Variants of a nanobody against a PA2169 family four-helix-bundle protein

The target is a PA2169 family four-helix-bundle protein from an unclassified Erythrobacter.

Target sequence, numbered from the first residue shown: MTTVDLIKNLTQTTYDSVEGYRLAAEKSDNPTLERAFARRAGDRAEILNRLNSAIQSRGEAPVTAASTQGKAHQFFLTLTEALGDSNEAAIKRVEEGEEYLAEQFRDALKREDLDKDTRMLIETAYRDVREGERFSDMLEQHYA

Starting nanobody, numbered sequentially in the same way: EVQLVESGGGLVQAGGSLRLSCVASGIKKGLWNTAWYRQPPGNERDWVATIIFDVTYYADSVKGRFTVSRDNAKNTLYLQMNSLEPEDTATYYCWDNYRKIWGQGTLVTVSS

Here is the predicted structure of the unmutated complex.
Amino acid sequence: MTTVDLIKNLTQTTYDSVEGYRLAAEKSDNPTLERAFARRAGDRAEILNRLNSAIQSRGEAPVTAASTQGKAHQFFLTLTEALGDSNEAAIKRVEEGEEYLAEQFRDALKREDLDKDTRMLIETAYRDVREGERFSDMLEQHYA
Amino acid sequence: EVQLVESGGGLVQAGGSLRLSCVASGIKKGLWNTAWYRQPPGNERDWVATIIFDVTYYADSVKGRFTVSRDNAKNTLYLQMNSLEPEDTATYYCWDNYRKIWGQGTLVTVSS
Repeated sequence: MTTVDLIKNLTQTTYDSVEGYRLAAEKSDNPTLERAFARRAGDRAEILNRLNSAIQSRGEAPVTAASTQGKAHQFFLTLTEALGDSNEAAIKRVEEGEEYLAEQFRDALKREDLDKDTRMLIETAYRDVREGERFSDMLEQHYA
Repeated sequence: EVQLVESGGGLVQAGGSLRLSCVASGIKKGLWNTAWYRQPPGNERDWVATIIFDVTYYADSVKGRFTVSRDNAKNTLYLQMNSLEPEDTATYYCWDNYRKIWGQGTLVTVSS
């Protein structure tokens, strides 16, 4: 797997989470949840921009649409359906999706063949991704 | 019913500028993942630019010349096109990626 392919895979997973949170915000009947999901989507989009900028600087097209078969796509796409079922279902989907996203970044950082710029990019993005794990904890405390 | 309506196309000389608008109607929450595409005469529809929240992306062929933006209060997507060349001649389409709907298109003709 080339360095740009690795970045594209992480970016696709990141995009899927942005779309998932945006859709969740739009489907939410609770104004506080709506704002929380919208804020999460916006914060995650800043990570997406850094990753896409790195992709474009390497001569590749940015990730701007959901994957059709990615595991993160399944978790975050079904978040809106889980909201229709219950707050607990939605919280579980958030937890599962955020854990998967963080795992993808952790696994990427285990590679010994990353150049310095690529490692720094992924480390910076991972730090911000980890805040998403705290987001699921916050939802459990306030909306479970 | 959600609809996207483009406007602002027309005939312009090479080197000139145009600003396209795409007004969304029938929506409450606004646009968030939207794009401009263009279809040159006799060719396939090509991606031009995308805006996701406040993050913008451009095809290499338009980078530095075109700017996509959005006014959430008006549910309107814009494409500012500068330094136009004859190869920019196309019908320009607005695309809402969340709702999977296209606008009707607006024709831009750039003369030499």

Every structure and every binding outcome described here is computed; none has been measured.

1. The first variant carries p.Arg99His, in the third binding loop (CDR3). The starting design has no reliably predicted pose, so the contacts of Arg99 cannot be stated. For p.Arg99His, the model expects binding to rise, and the replacement is carried forward. His99 makes only slight contact with the target's Glu26. So small a contact does not explain the gain, and without a trustworthy earlier pose the cause stays open.

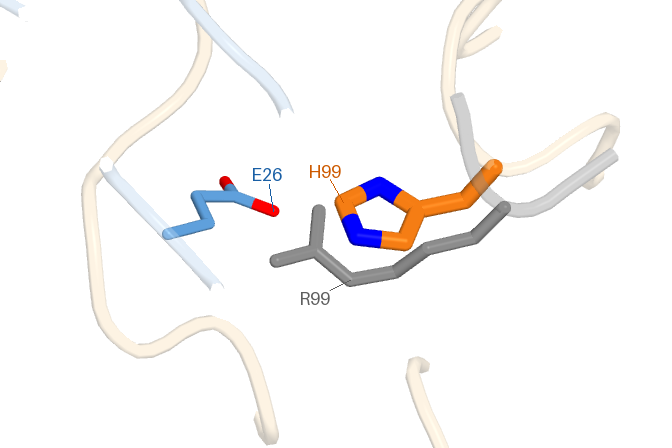
Close-up of p.Arg99His near the target's Glu26, with the old side chain in gray, the new one in orange and the target residue in blue. Here and below, any dashes link polar atoms that lie close in one sampled model; the discussion ignores those that don't recur across predictions.

2. The next variant combines p.Phe53His, in CDR2, with p.Asn97Gly, in CDR3. In the best design so far, Phe53 lies against the target's Val18, Ala41 and Ala45, while the side chain of Asn97 hydrogen-bonds to the backbone of the target's Thr64. Computed scoring of the pair against the target places it far below the best design so far, and neither replacement is kept. No dependable pose remains from which to read new contacts. Histidine is more polar than phenylalanine and glycine has no side chain to offer a hydrogen bond, so both changes probably remove something useful, but their shares cannot be separated.

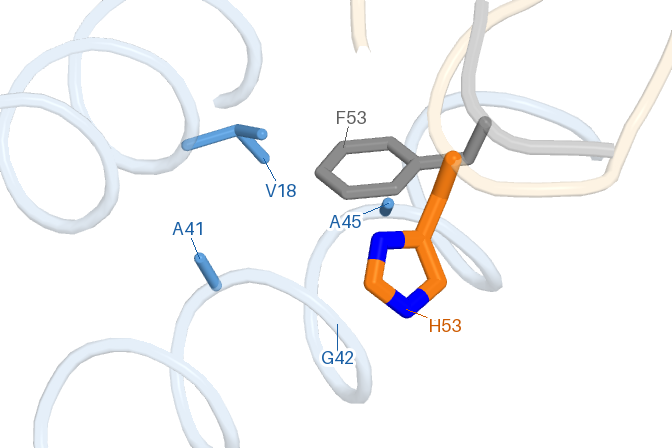
Close-up of p.Phe53His beside the target's Val18, Ala41, Gly42 and Ala45.

3. This variant carries p.Tyr98Phe, in CDR3. Tyr98 packs against the target's Glu19, Leu23 and Glu26 and also hydrogen-bonds to Glu26. Carrying p.Tyr98Phe, the binder is improved in predicted binding relative to the best design so far, and Phe98 is carried forward. The hydrogen bond is gone, but the ring still packs on Glu19, Leu23 and Glu26 and now reaches Arg22 as well. A likely reason is that a purely non-polar ring suits this partly greasy surface better than one bearing a hydroxyl.

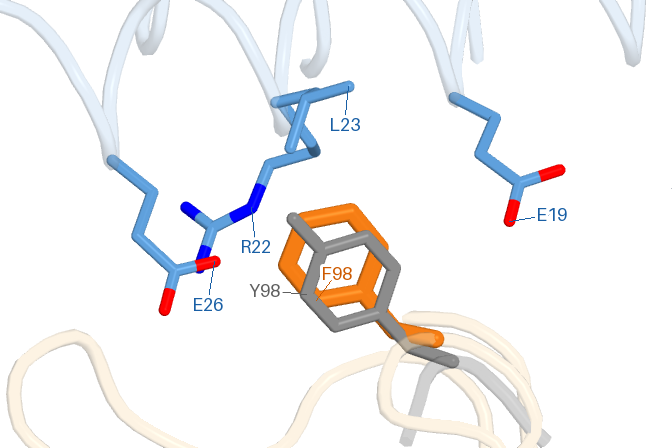
Close-up of p.Tyr98Phe among the target's Glu19, Arg22, Leu23 and Glu26.

4. Position 53 is varied again, this time alone, with p.Phe53Thr. In the best design so far, Phe53 packs on the target's Ala45. Provided p.Phe53Thr is present, the binder's hold on the target is predicted to stay about the same, and Phe53 is retained. Thr53 gives up the packing and hydrogen-bonds to the target's Asn49, while the binder's Asn97 gains a hydrogen bond to the backbone of Thr64. The new polar contacts may roughly repay the lost non-polar one.

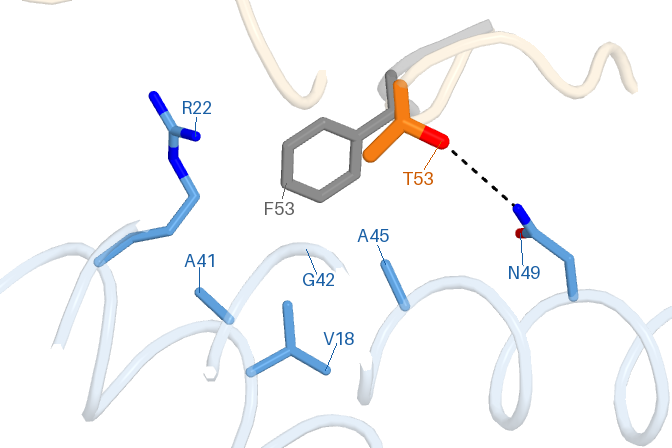
Close-up of p.Phe53Thr with the target's Val18, Arg22, Ala41, Gly42, Ala45 and Asn49.

5. The replacement here is p.Ile52Tyr, in CDR2. Ile52 packs against Thr64, in a loop of the target. When p.Ile52Tyr is introduced into the best design so far, predicted binding to the target declines sharply, and Ile52 stays. The model no longer places the binder with any confidence, so the contacts of Tyr52 are unknown. Tyrosine is larger and more polar than isoleucine, and the space beside Thr64 may not accommodate it.

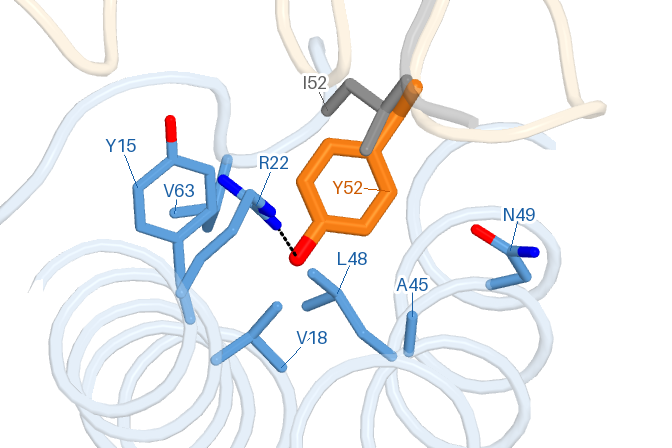
Close-up of p.Ile52Tyr with the target's Tyr15, Val18, Arg22, Ala45, Leu48, Asn49 and Val63.

6. This variant carries p.His99Thr, in CDR3. His99 now hydrogen-bonds to the target's Glu26. If p.His99Thr is tested, it is expected to come out about level with the best design so far, and His99 is kept. Thr99 has no lasting contact with the target, although Asn97 nearby gains a hydrogen bond to the backbone of Thr64. The bond from His99 to Glu26 therefore seems to contribute little, or its loss is made good by the gain at Asn97.

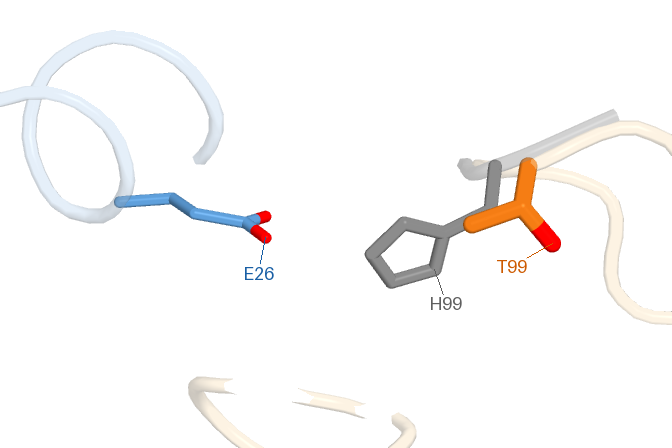
Close-up of p.His99Thr near the target's Glu26.

7. The first binding loop (CDR1) is varied with p.Asn33Tyr. The side chain of Asn33 makes two hydrogen bonds, one to the target's Tyr15 and one to the backbone of Thr64. For p.Asn33Tyr, the model expects binding to fall steeply, and Asn33 remains. The prediction gives no trustworthy position for Tyr33 on the target. Tyrosine lacks the amide group of asparagine and is much bulkier, so it probably cannot take over this paired polar role.

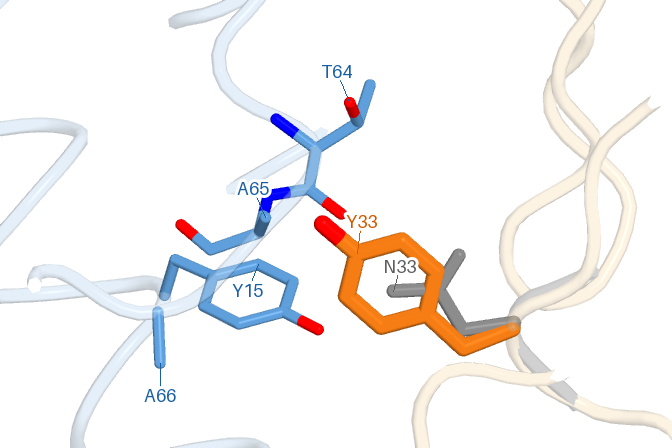
Close-up of p.Asn33Tyr, the variant laid onto the earlier design's pose, with the target's Tyr15, Thr64, Ala65 and Ala66.

8. Position 52 returns with p.Ile52Arg. As before, Ile52 packs on the target's Thr64. Computed scoring of p.Ile52Arg against the target places it far below the best design so far, and the replacement is dropped. Again the predicted complex is too uncertain to yield contacts. Arginine is long and charged where isoleucine is compact and non-polar. Since tyrosine also fares badly here, added size is a plausible common fault, with charge perhaps a further burden.

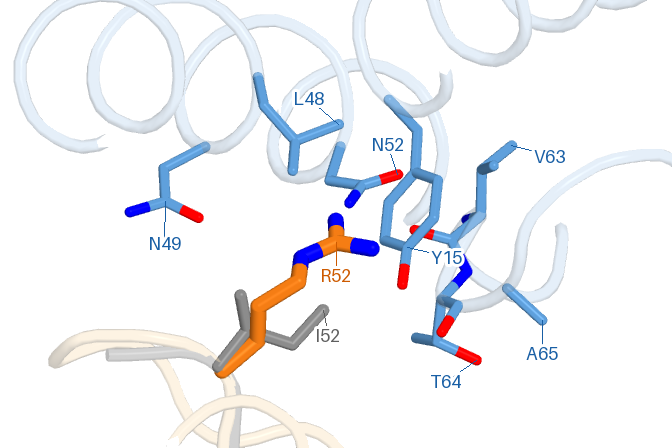
Close-up of p.Ile52Arg, the variant laid onto the earlier design's pose, with the target's Tyr15, Leu48, Asn49, Asn52, Val63, Thr64 and Ala65.

9. Two replacements come together: p.Tyr57Arg, in CDR2, and p.Asn97Asp, in CDR3. Tyr57 packs against the target's Asn52, Gln56 and Pro62, and Asn97 hydrogen-bonds to the target's Tyr15. Carrying both, the binder is severely impaired in predicted binding relative to the best design so far, which stands unchanged. Neither new side chain can be located reliably. Each change puts a charge where the residue was neutral, which may be poorly tolerated, but the pair does not show which one does the damage.

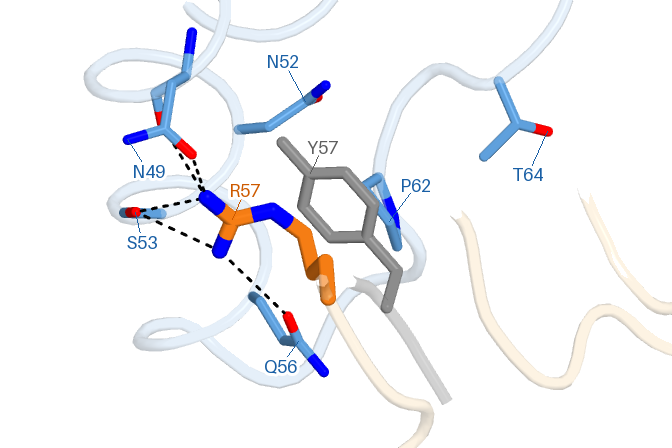
Close-up of p.Tyr57Arg with the target's Asn49, Asn52, Ser53, Gln56, Pro62 and Thr64.

10. Another pair joins p.Trp32Tyr, in CDR1, to p.Phe53Trp, in CDR2. Trp32 packs on the target's Val18, Glu19 and Arg22, and Phe53 on its Ala45. Provided both replacements are present, the binder's hold on the target is predicted to loosen greatly, and neither is adopted. The contacts of the new side chains cannot be read, for want of a credible pose. Both positions stay aromatic, so aromaticity alone appears insufficient; the changed ring sizes may matter, though the effects of the two cannot be told apart.

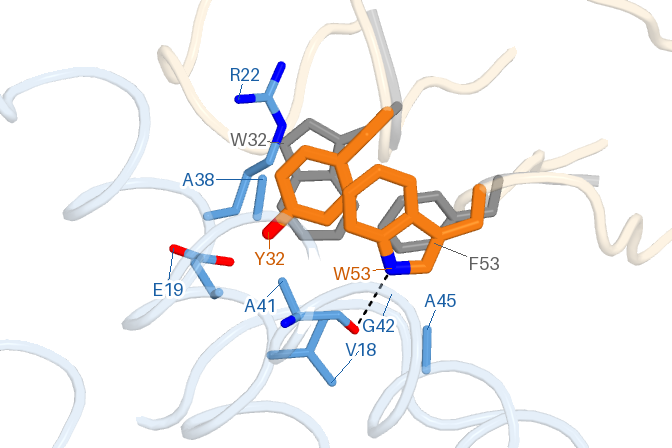
Close-up of p.Trp32Tyr and p.Phe53Trp with the target's Val18, Glu19, Arg22, Ala38, Ala41, Gly42 and Ala45.

11. Here p.Asn97Trp stands alone. Asn97 hydrogen-bonds to the target's Tyr15. When p.Asn97Trp is introduced into the best design so far, predicted binding to the target declines sharply, and Asn97 is retained. Where Trp97 would sit is left unresolved. Tryptophan is far larger than asparagine and lacks its amide, so a small polar site is probably being asked to hold a bulky ring.

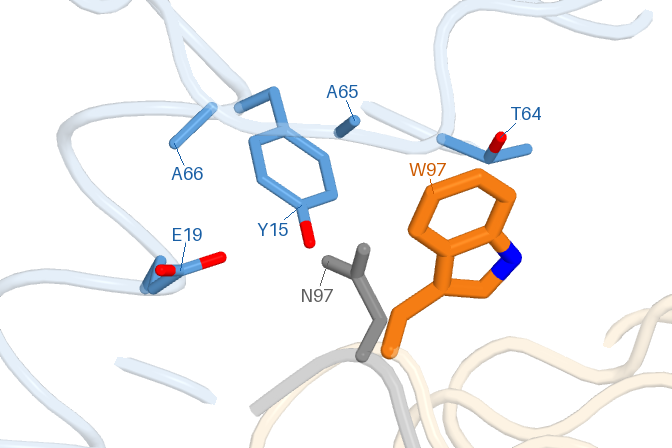
Close-up of p.Asn97Trp with the target's Tyr15, Glu19, Thr64, Ala65 and Ala66.

12. The replacement is p.Lys29Phe, in CDR1. Lys29 hydrogen-bonds through its backbone to the target's Arg22, while its side chain packs on Glu26 and Glu34 and forms a salt bridge with Glu34. If p.Lys29Phe is tested, it is expected to come out far behind the best design so far, and Lys29 stays for now. No settled arrangement emerges for Phe29. A non-polar ring cannot answer the two acidic residues, which is a reasonable explanation for the loss.

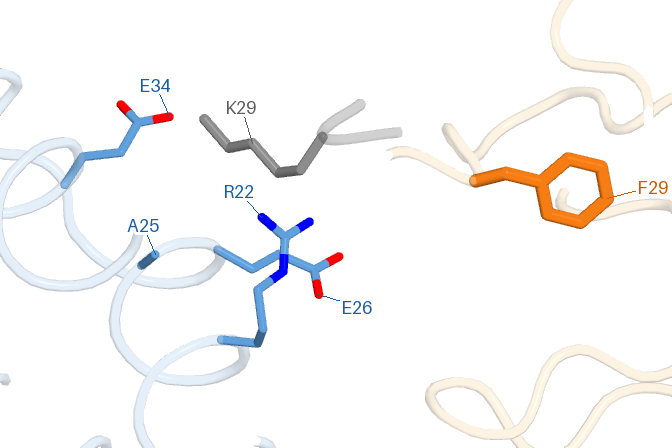
Close-up of p.Lys29Phe, the variant laid onto the earlier design's pose, with the target's Arg22, Ala25, Glu26 and Glu34.

13. This variant unites p.Lys29Ser, in CDR1, with p.Tyr57Phe, in CDR2. Lys29 has the contacts just described, and Tyr57 packs on the target's Asn52, Gln56 and Pro62. For the two together, the model expects binding to rise greatly, and both are carried forward. Ser29 keeps the backbone hydrogen bond to Arg22 and gains one to Glu26, in place of the salt bridge; Phe57 packs on Pro62 and Thr64. Elsewhere in the binder, Lys28 now bonds to the backbone of Glu26, Phe53 packs on Leu48, and the backbone of Asp54 bonds to Asn49, while Asn97 loses its bond to Tyr15. Serine, being polar, may suit the acidic surface where phenylalanine does not, but how much of the gain belongs to each replacement is unknown.

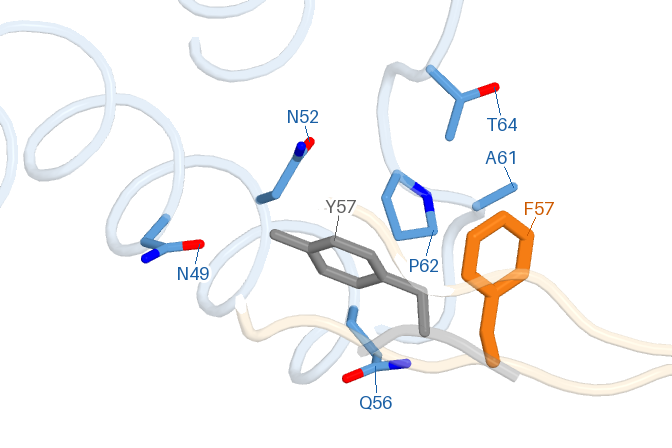
Close-up of p.Tyr57Phe with the target's Asn49, Asn52, Gln56, Ala61, Pro62 and Thr64.

14. Position 99 is varied once more, with p.His99Tyr. His99 hydrogen-bonds to the target's Glu26. Computed scoring of p.His99Tyr against the target places it about level with the best design so far, and His99 is kept. Tyr99 retains the hydrogen bond and also packs on Glu26. The extra contact brings no predicted benefit, which suggests that this position lies at the margin of what matters.

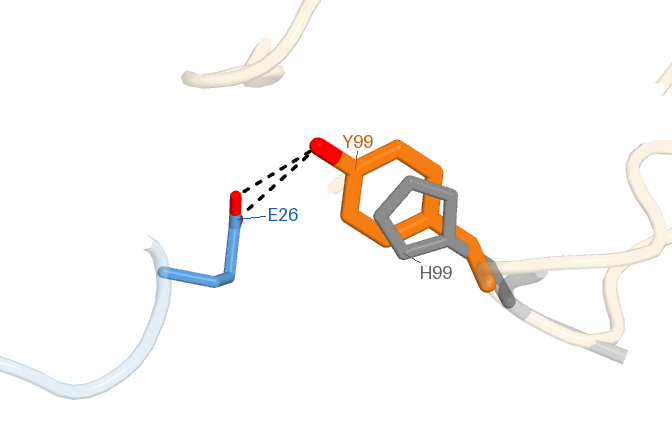
Close-up of p.His99Tyr near the target's Glu26.

15. The last variant, p.Phe98Tyr, restores the original residue in CDR3. Phe98 packs on the target's Glu19, Arg22, Leu23 and Glu26. Carrying p.Phe98Tyr, the binder is severely impaired in predicted binding relative to the best design so far, and Phe98 stays. Tyr98 hydrogen-bonds to Glu26 and to the backbone of Leu23 and still packs on Glu19 and Leu23, but no longer on Arg22. Two hydrogen bonds evidently do not compensate in the model, perhaps because the hydroxyl is costly to bury here.

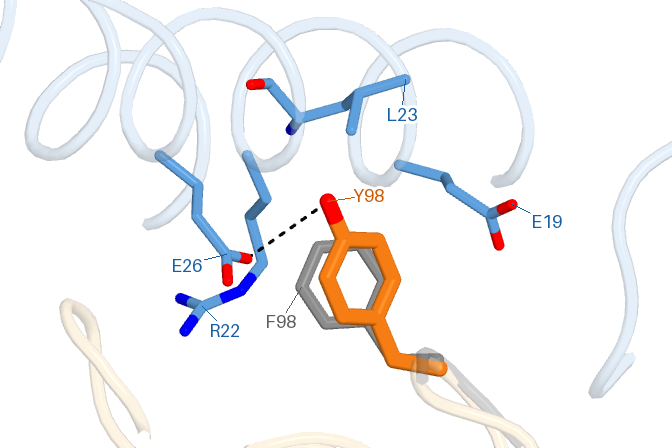
Close-up of p.Phe98Tyr among the target's Glu19, Arg22, Leu23 and Glu26.

The best design overall is the one reached with p.Lys29Ser and p.Tyr57Phe, which also carries p.Arg99His and p.Tyr98Phe. Its binding is predicted to be far better than that of the starting nanobody, and its pose is predicted with confidence.

Final nanobody: EVQLVESGGGLVQAGGSLRLSCVASGIKSGLWNTAWYRQPPGNERDWVATIIFDVTFYADSVKGRFTVSRDNAKNTLYLQMNSLEPEDTATYYCWDNFHKIWGQGTLVTVSS

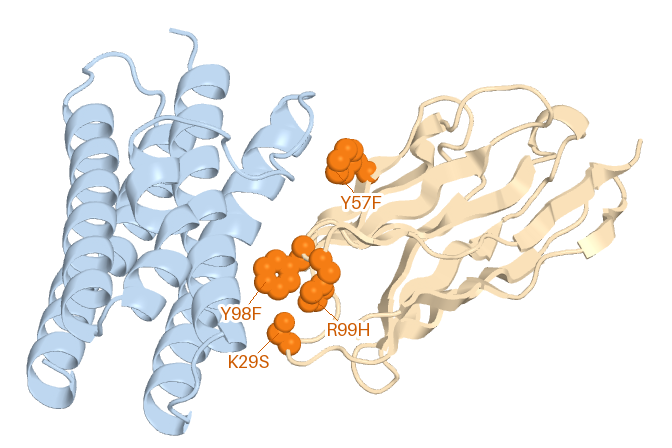
The whole final complex, with the target in pale blue, the binder in pale orange and the side chains that differ from the start as orange spheres.

What the predictions favor against this target is a non-polar core edged by small polar groups. At the core, the binder's Phe98 is the best supported choice: it gains over tyrosine when introduced and loses heavily when reversed. Trp32 packs beside it on the target's Tyr15, Val18, Glu19 and Arg22, though its replacement was tried only in a pair. Ile52, against Tyr15 and Thr64, should stay compact and non-polar, since both tyrosine and arginine fail there. Position 53 is more lenient: phenylalanine and threonine score alike in an earlier design, while histidine and tryptophan appear only in failing pairs.

Around Tyr15 and Thr64, Asn33 and Asn97 call for small side chains able to hydrogen-bond; a bulky aromatic ring fails at either. At position 29, beside Glu26, a polar residue is favored and phenylalanine is to be avoided. Phenylalanine at position 57, facing Pro62 and Thr64, belongs to the most successful pair, but its own contribution is unproven, as is the harm done by arginine there. Position 99 accepts histidine, threonine or tyrosine almost equally, so it offers little to gain. In general, the predictions advise against added bulk at the small contact sites and against trading a well-packed ring for an extra hydrogen bond.